Single-residue mutations in a minibinder against a NifU N-terminal domain

The target was the NIF system FeS cluster assembly NifU N-terminal domain-containing protein from Chloroflexota, a relative of the scaffold proteins on which iron-sulfur clusters are assembled.

Target sequence: MTDISEEYFSNIYKDVIMDHFRNPRNGEAIDEYDYCREETNPFCGDKISFKIKLSPERVIINVSAVAEGCTVIKAASSLLSVFIEQSSIDELPGKIEKFEQFLKNNDESVGYPELGELSELGIVRQHPVRLKCVLLPVRALNNIINQS

Starting minibinder, 94 residues: DLKLLKKYAKKLKENYDKLYEIISEVFPDFASDFKHYYNLLKNVDEDDEDLLEEIIKMMIQYIVFIYKKYPDEFLEHLGGSKFIMDIVKKFPNQ

Predicted structure:
Amino acid sequence: MTDISEEYFSNIYKDVIMDHFRNPRNGEAIDEYDYCREETNPFCGDKISFKIKLSPERVIINVSAVAEGCTVIKAASSLLSVFIEQSSIDELPGKIEKFEQFLKNNDESVGYPELGELSELGIVRQHPVRLKCVLLPVRALNNIINQS
Amino acid sequence: DLKLLKKYAKKLKENYDKLYEIISEVFPDFASDFKHYYNLLKNVDEDDEDLLEEIIKMMIQYIVFIYKKYPDEFLEHLGGSKFIMDIVKKFPNQ
């Protein structure tokens, strides 16, 4: 238990996760957007608001990801905002599905190089309560996908 | 044991303010995480044994982690709490 606890804290507070928690990317609201989705976890109070502005070519040119709650939801929302920036919204379902596969898969031999720094969130896969912190912004993006 | 988990849940809620105070002092980045688990503990269906156990385990891990990293500050704030001292004795750094 103690070794597992030390590994958990060492992994969840890696430099990438703490950087995105302390310096969230796209953390300011934007006035112009084509899609907006807010999701709340009523049991813990975590909240995420995504706003996405598209170009006429359907490229995501501006993202707002305003998160409230724990370190994990703030870092995950920041990382996801960077992950989707400058992508076609038509590619977004495939990109989000790949991240969901990554979160579900505990097989360390499977690589997910397309995820880049987003893969640092893999530390939550063995921690169901923390996984919920990552899945809330994913749910917001899936609901935006369904609207688009 | 669900009865034991409910006892821990009650005691953790009773000790939350002192725990939050020390976490905010020595690990301010952890404060929002500990509050997150406290909110879950308040709202969980206590008959959901698996979820209750997971929440309690996470809160205990924060308590043990702070004891290991900041034992003097921990003992100053929490050394008078039998429940908290029993936690760090029962879950040693192994």

The site combined several parts of the target. One helical stretch ran from S5 to Y13 and offered the aromatic residues Y8, F9 and Y13; M18, F21 and R22 lay beyond it. Loops contributed P42, F43, C44, G69 and C70, and a further helical segment supplied V129, R130 and C133. The surface was therefore largely greasy and aromatic, with positive charge at R22 and R130. The binder met it with its second and third helices. In helix 2, D29 and D33 paired with target R22 and R130, while H36, N39, L40 and N43 lay along the cysteine-bearing loops. In helix 3, M58, Q61, Y62 and F65 faced the target's aromatic helix.

No binding was measured: every structure and every outcome below was computed by a structure prediction model. Each mutation was made on the parent sequence, meaning the best design up to that point.

1. The first trial was N39G, in helix 2. The N39 side chain hydrogen-bonded to the backbone of target C44 and packed against that residue. The mutant ranked worse than the parent sequence, which was retained. No reliable pose was obtained for G39, so its contacts could not be read. Glycine has no side chain with which to make the lost hydrogen bond, and it also tends to loosen a helix; either may have contributed.

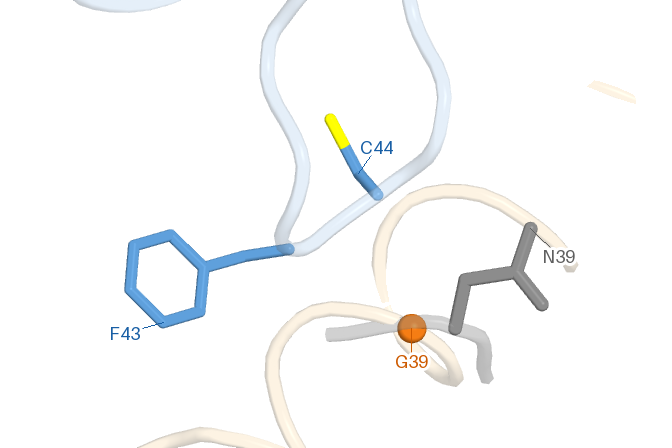
Close-up of N39G with target residues F43 and C44; the old side chain is gray, the new one orange and the target blue. Dashes in these pictures mark polar contacts in a single prediction; only those that persist from model to model count as bonds in the text.

2. Trial 2 was Y62H, in helix 3. Y62 packed against target F9 and hydrogen-bonded to target R130. The mutant scored far above the parent sequence in the prediction and replaced it. H62 kept the contact with F9, added packing against target Y13 and formed a hydrogen bond to Y13, while the bond to R130 was lost. A smaller ring that is both aromatic and polar probably suited this pair of aromatic residues better.

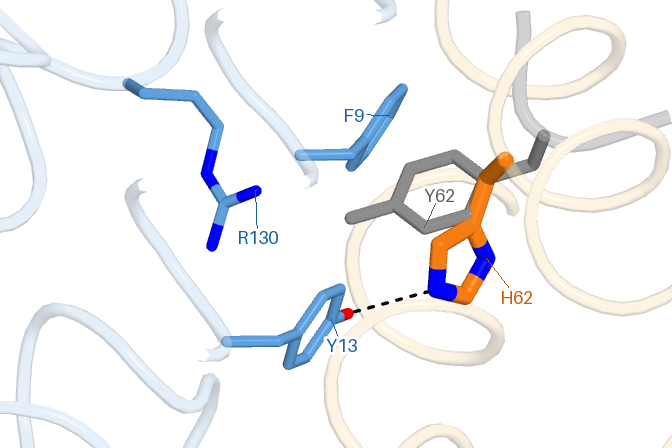
Close-up of Y62H with target residues F9, Y13 and R130.

3. H36S, in helix 2, was tried on the new parent sequence. There H36 packed against target C44, C70 and R130. The mutant was predicted to bind much more weakly, and H36 was kept. The model gave no trustworthy pose for S36. Serine is much smaller than histidine and would be expected to leave part of this surface uncovered.

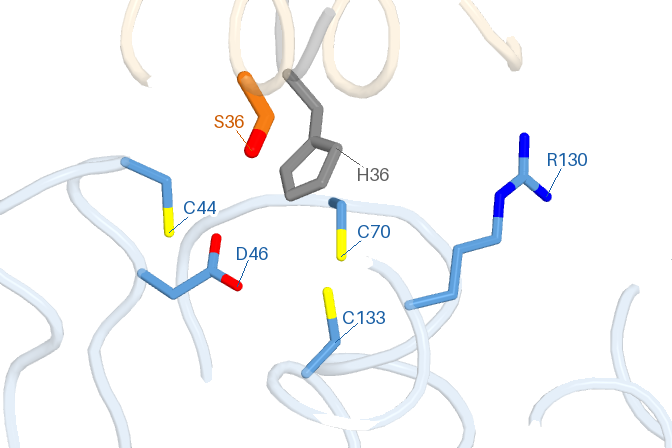
Close-up of H36S with target residues C44, D46, C70, R130 and C133.

4. In trial 4 the mutation was L40Y. L40, also in helix 2, packed against target F43, C44 and V129. The mutant came out far behind the parent sequence, which was carried forward unchanged. Y40 nevertheless held all three contacts and gained a hydrogen bond to target N41. Elsewhere, H62 lost its hydrogen bond to target Y13. The local contacts did not explain the drop; the larger side chain may have disturbed its surroundings.

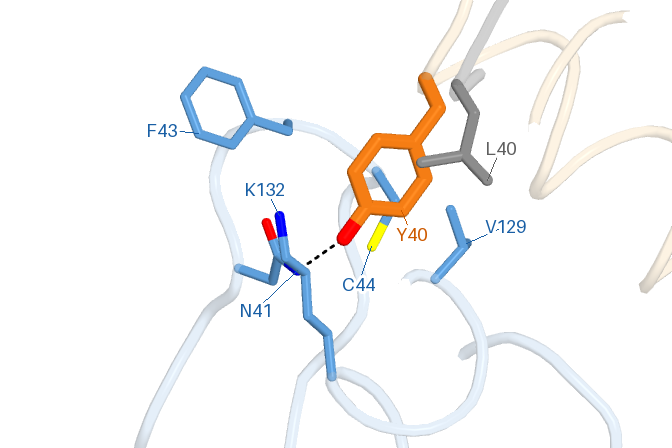
Close-up of L40Y with target residues N41, F43, C44, V129 and K132.

5. Trial 5 tested Q61F, in helix 3, where Q61 packed against target S5. The predicted affinity decreased, and the parent sequence stood. F61 actually touched more of the target, reaching I4, S5 and F9. At the same time, binder Y37 lost its contact with F9 and its hydrogen bond to R130. The added greasy contact evidently did not compensate, though the contacts alone did not show why.

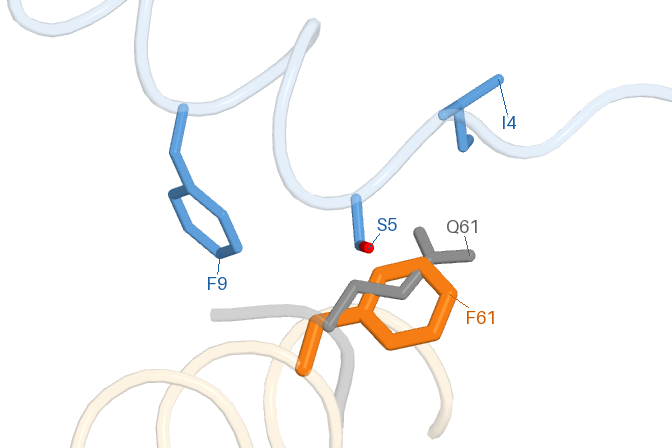
Close-up of Q61F with target residues I4, S5 and F9.

6. The sixth mutation was D29S, near the start of helix 2. D29 packed against target M18 and formed a salt bridge with target R22. The mutant ranked far worse than the parent sequence and was not adopted. No confident placement was available for S29. Serine is shorter and uncharged, so it could not have preserved the salt bridge.

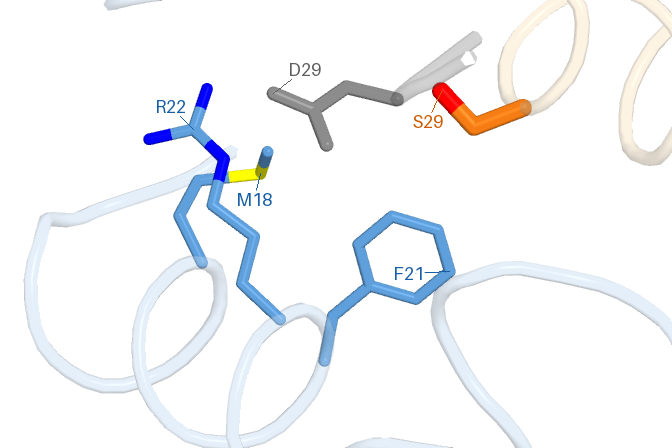
Close-up of D29S with target residues M18, F21 and R22.

7. Trial 7 returned to position 36 with H36F; the parent histidine packed against target C44, C70 and R130. The mutant scored level with the parent sequence, and H36 was retained. F36 kept those contacts and extended them to D46, V129 and C133, while Y37 lost its packing on R130. Taken with H36S, the result suggested that a broad ring mattered here more than histidine's polarity.

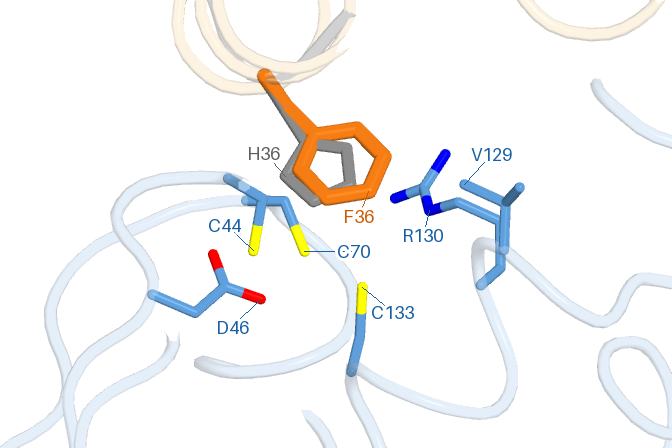
Close-up of H36F with target residues C44, D46, C70, V129, R130 and C133.

8. The mutation in trial 8 was D29L, again replacing the residue that packed against target M18 and was paired with target R22. The prediction placed it about even with the parent sequence, so D29 remained. L29 packed against both M18 and R22. Greasy contact may have made up for the missing salt bridge, which would mean that a negative charge was not strictly required.

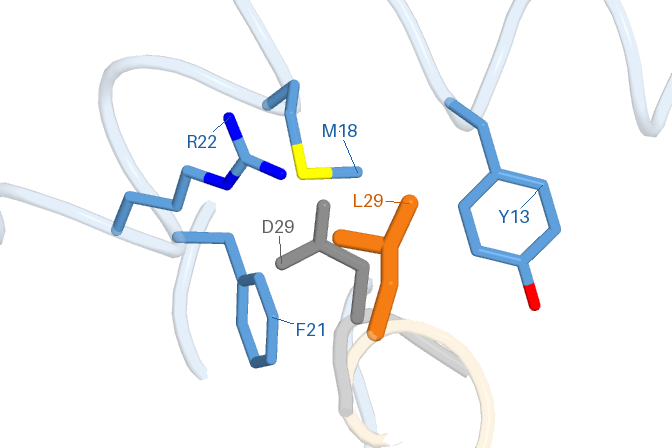
Close-up of D29L with target residues Y13, M18, F21 and R22.

9. F65H was made in helix 3, where F65 packed against target F9, S10 and Y13. It was predicted to bind much more weakly than the parent sequence, which was kept. H65 still met F9 and Y13 but lost S10. Histidine is smaller and more polar than phenylalanine, and was probably a poorer filler for this greasy spot, unlike at position 62.

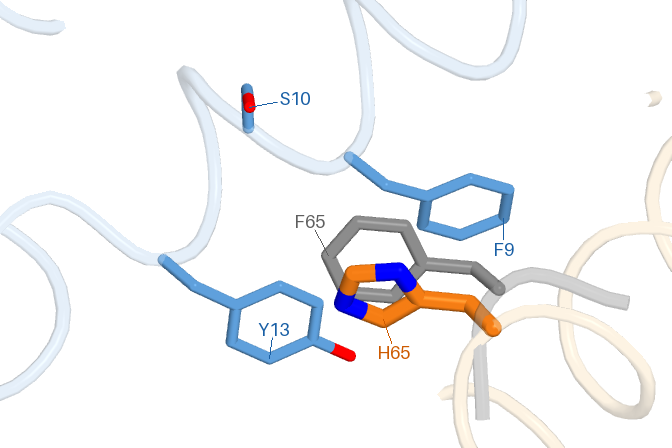
Close-up of F65H with target residues F9, S10 and Y13.

10. Trial 10 examined M58E, one helical turn before H62. M58 packed against target Y8. The mutant came out ahead in the prediction and became the new parent sequence, now carrying both H62 and E58. E58 made only light contact with Y8, F9, H127, V129 and R130. A negative charge near the positive R130 may have helped, but no salt bridge was seen, so this explanation stayed tentative.

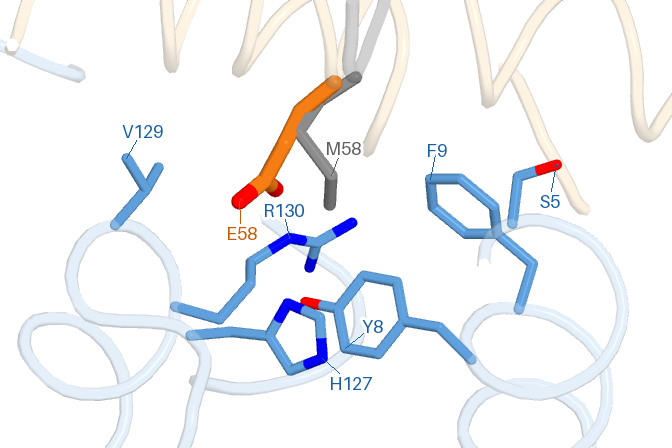
Close-up of M58E with target residues S5, Y8, F9, H127, V129 and R130.

11. H36N was the next mutation. In the updated parent sequence, H36 packed against target C44 and C70. The mutant ranked far below it and was set aside. N36 gained a hydrogen bond to target D46 and kept C70, but lost its packing on C44. The new polar contact apparently did not repay the loss of the ring, in keeping with the results for serine and phenylalanine.

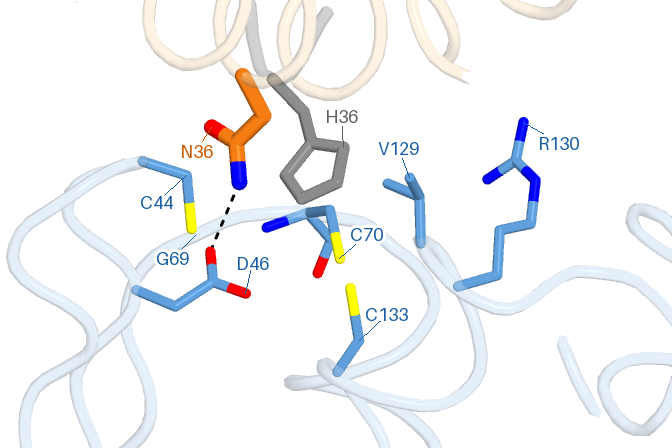
Close-up of H36N with target residues C44, D46, G69, C70, V129, R130 and C133.

12. Trial 12 was F65Y. F65 packed against target E6, F9, S10 and Y13. There was essentially no change in predicted affinity, and the parent sequence was retained. Y65 touched the same four residues. Tyrosine keeps the large aromatic ring that histidine lacks, which probably explains why it was tolerated.

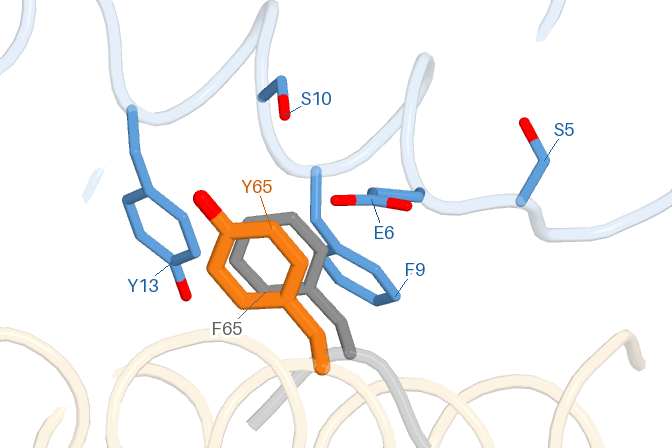
Close-up of F65Y with target residues S5, E6, F9, S10 and Y13.

13. With D29E, the acid that packed against target M18 and paired with target R22 was lengthened. The mutant scored about the same as the parent sequence, and D29 was carried forward. E29 held the salt bridge with R22 but no longer packed against M18. Conserving the charge was probably enough to offset that loss.

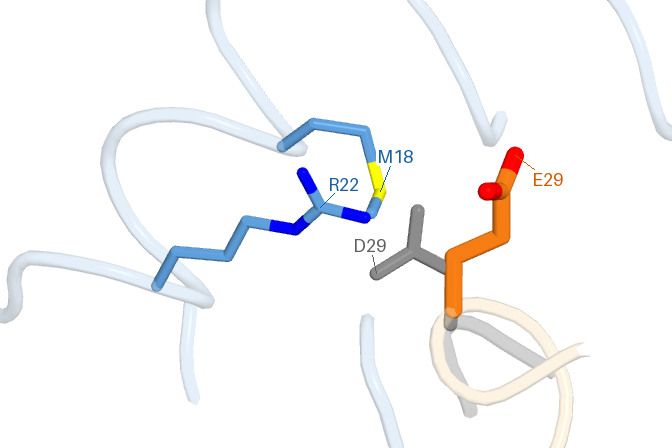
Close-up of D29E with target residues M18 and R22.

14. Trial 14 introduced F30L, in helix 2, where F30 packed against target Y13. The mutant fell far behind the parent sequence, and F30 was kept. L30 still packed against Y13, so the listed contact did not account for the size of the effect. The loss of an aromatic ring facing an aromatic residue is one possible reason.

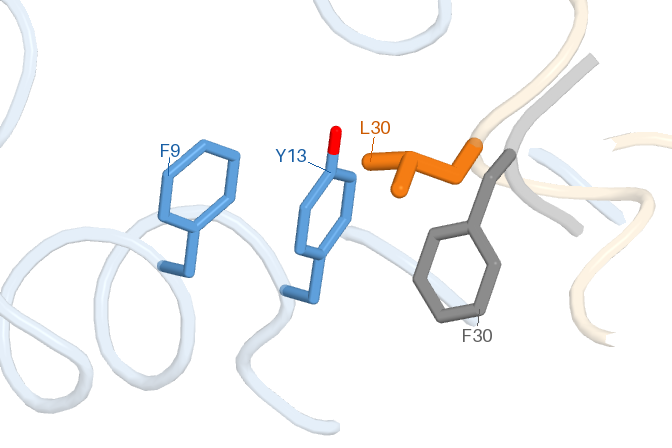
Close-up of F30L with target residues F9 and Y13.

15. The mutation D33S removed the most heavily engaged acid of helix 2. D33 hydrogen-bonded to target Y13 and to both the side chain and backbone of target T71, and formed a salt bridge with target R130. The mutant ranked far worse, leaving the parent sequence in place. S33 kept only the bond to the T71 backbone, packed against C70, and the whole pose shifted. Serine carries no charge to pair with R130, which probably weighed heavily.

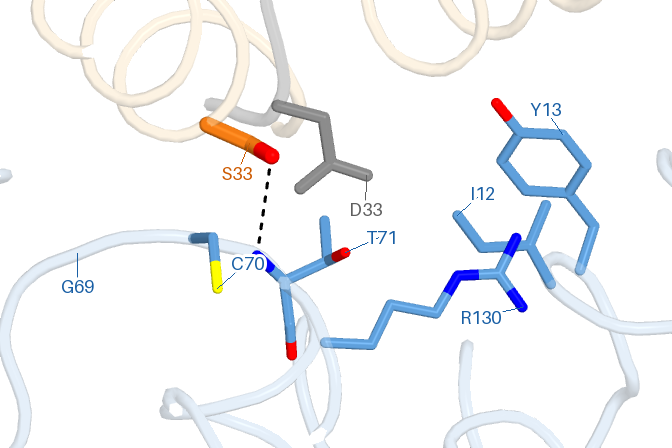
Close-up of D33S with target residues I12, Y13, G69, C70, T71 and R130.

16. Trial 16 was N93D, in the loop near the binder's C-terminus, where N93 came only marginally close to target D3. The prediction did not separate the mutant from the parent sequence, which was retained. D93 lay loosely near D3 and S5. With so little contact before or after, little effect would be expected.

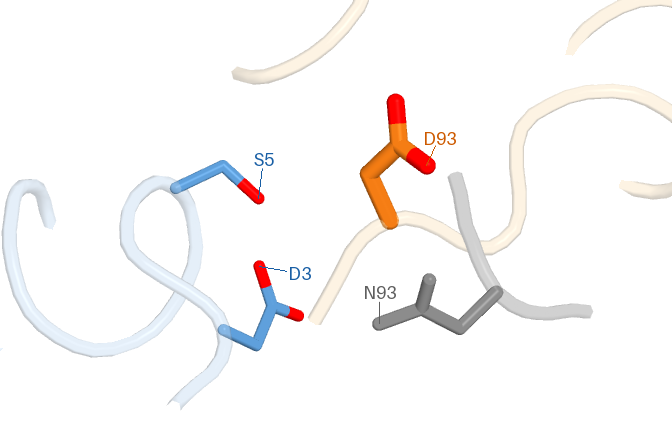
Close-up of N93D, with the old binder laid onto the new pose and target residues D3 and S5.

17. P92S changed the neighboring loop residue, P92, which also made only slight contact with target D3. Its score matched that of the parent sequence, and P92 stayed. S92 was just as loosely placed, consistent with a position that contributed little.

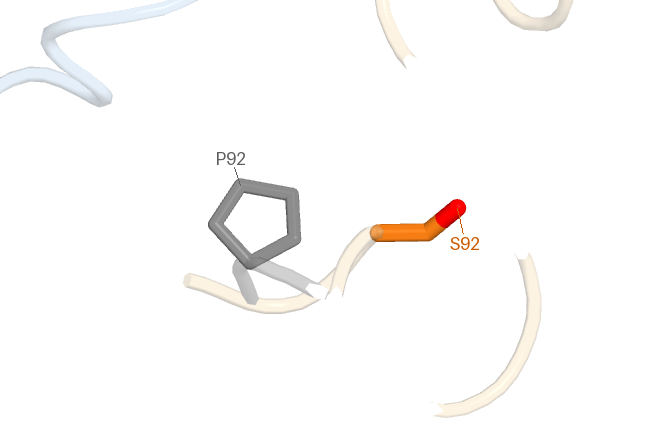
Close-up of P92S, with the old binder laid onto the new pose; no target residue is close enough to be drawn.

The best design overall was thus the starting sequence with Y62H and M58E, predicted to bind far more tightly than the start.

Final sequence: DLKLLKKYAKKLKENYDKLYEIISEVFPDFASDFKHYYNLLKNVDEDDEDLLEEIIKEMIQHIVFIYKKYPDEFLEHLGGSKFIMDIVKKFPNQ

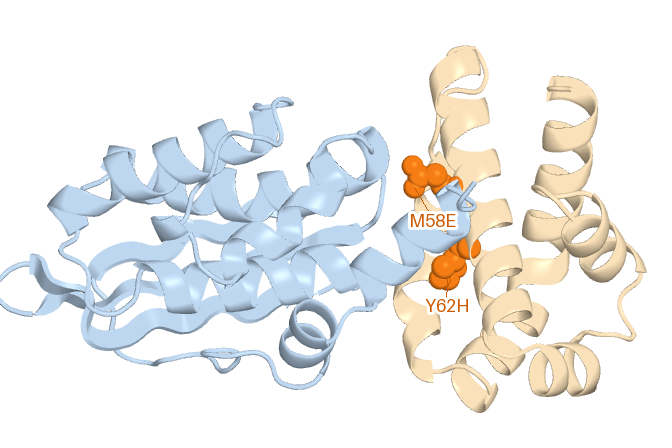
The whole final complex, with the target pale blue, the binder pale orange and the side chains that differ from the start shown as orange spheres.

Taken together, the predictions favor a binder that meets this target with two helices of different character. On helix 2, position 33 should carry an acid for R130, T71 and Y13; serine was a poor substitute. Position 29 accepted aspartate, glutamate or leucine against M18 and R22, but not serine, so either charge or greasy bulk appears to serve. Position 36 calls for a broad ring beside C44 and C70, and small or merely polar replacements are best avoided. Phenylalanine at 30, leucine at 40 and asparagine at 39 were each preferred to the single alternative tried.

On helix 3, position 65 favors a large aromatic side chain, phenylalanine or tyrosine, against F9, S10 and Y13. Position 62 favored histidine over tyrosine, and position 58 glutamate over methionine, although the reason for the latter remains uncertain. Glutamine at 61 was preferred to phenylalanine, a reminder that extra greasy contact is not always a gain. The loop at 92 and 93 mattered little in the changes tried. Whether any of these designs binds in reality remains unknown.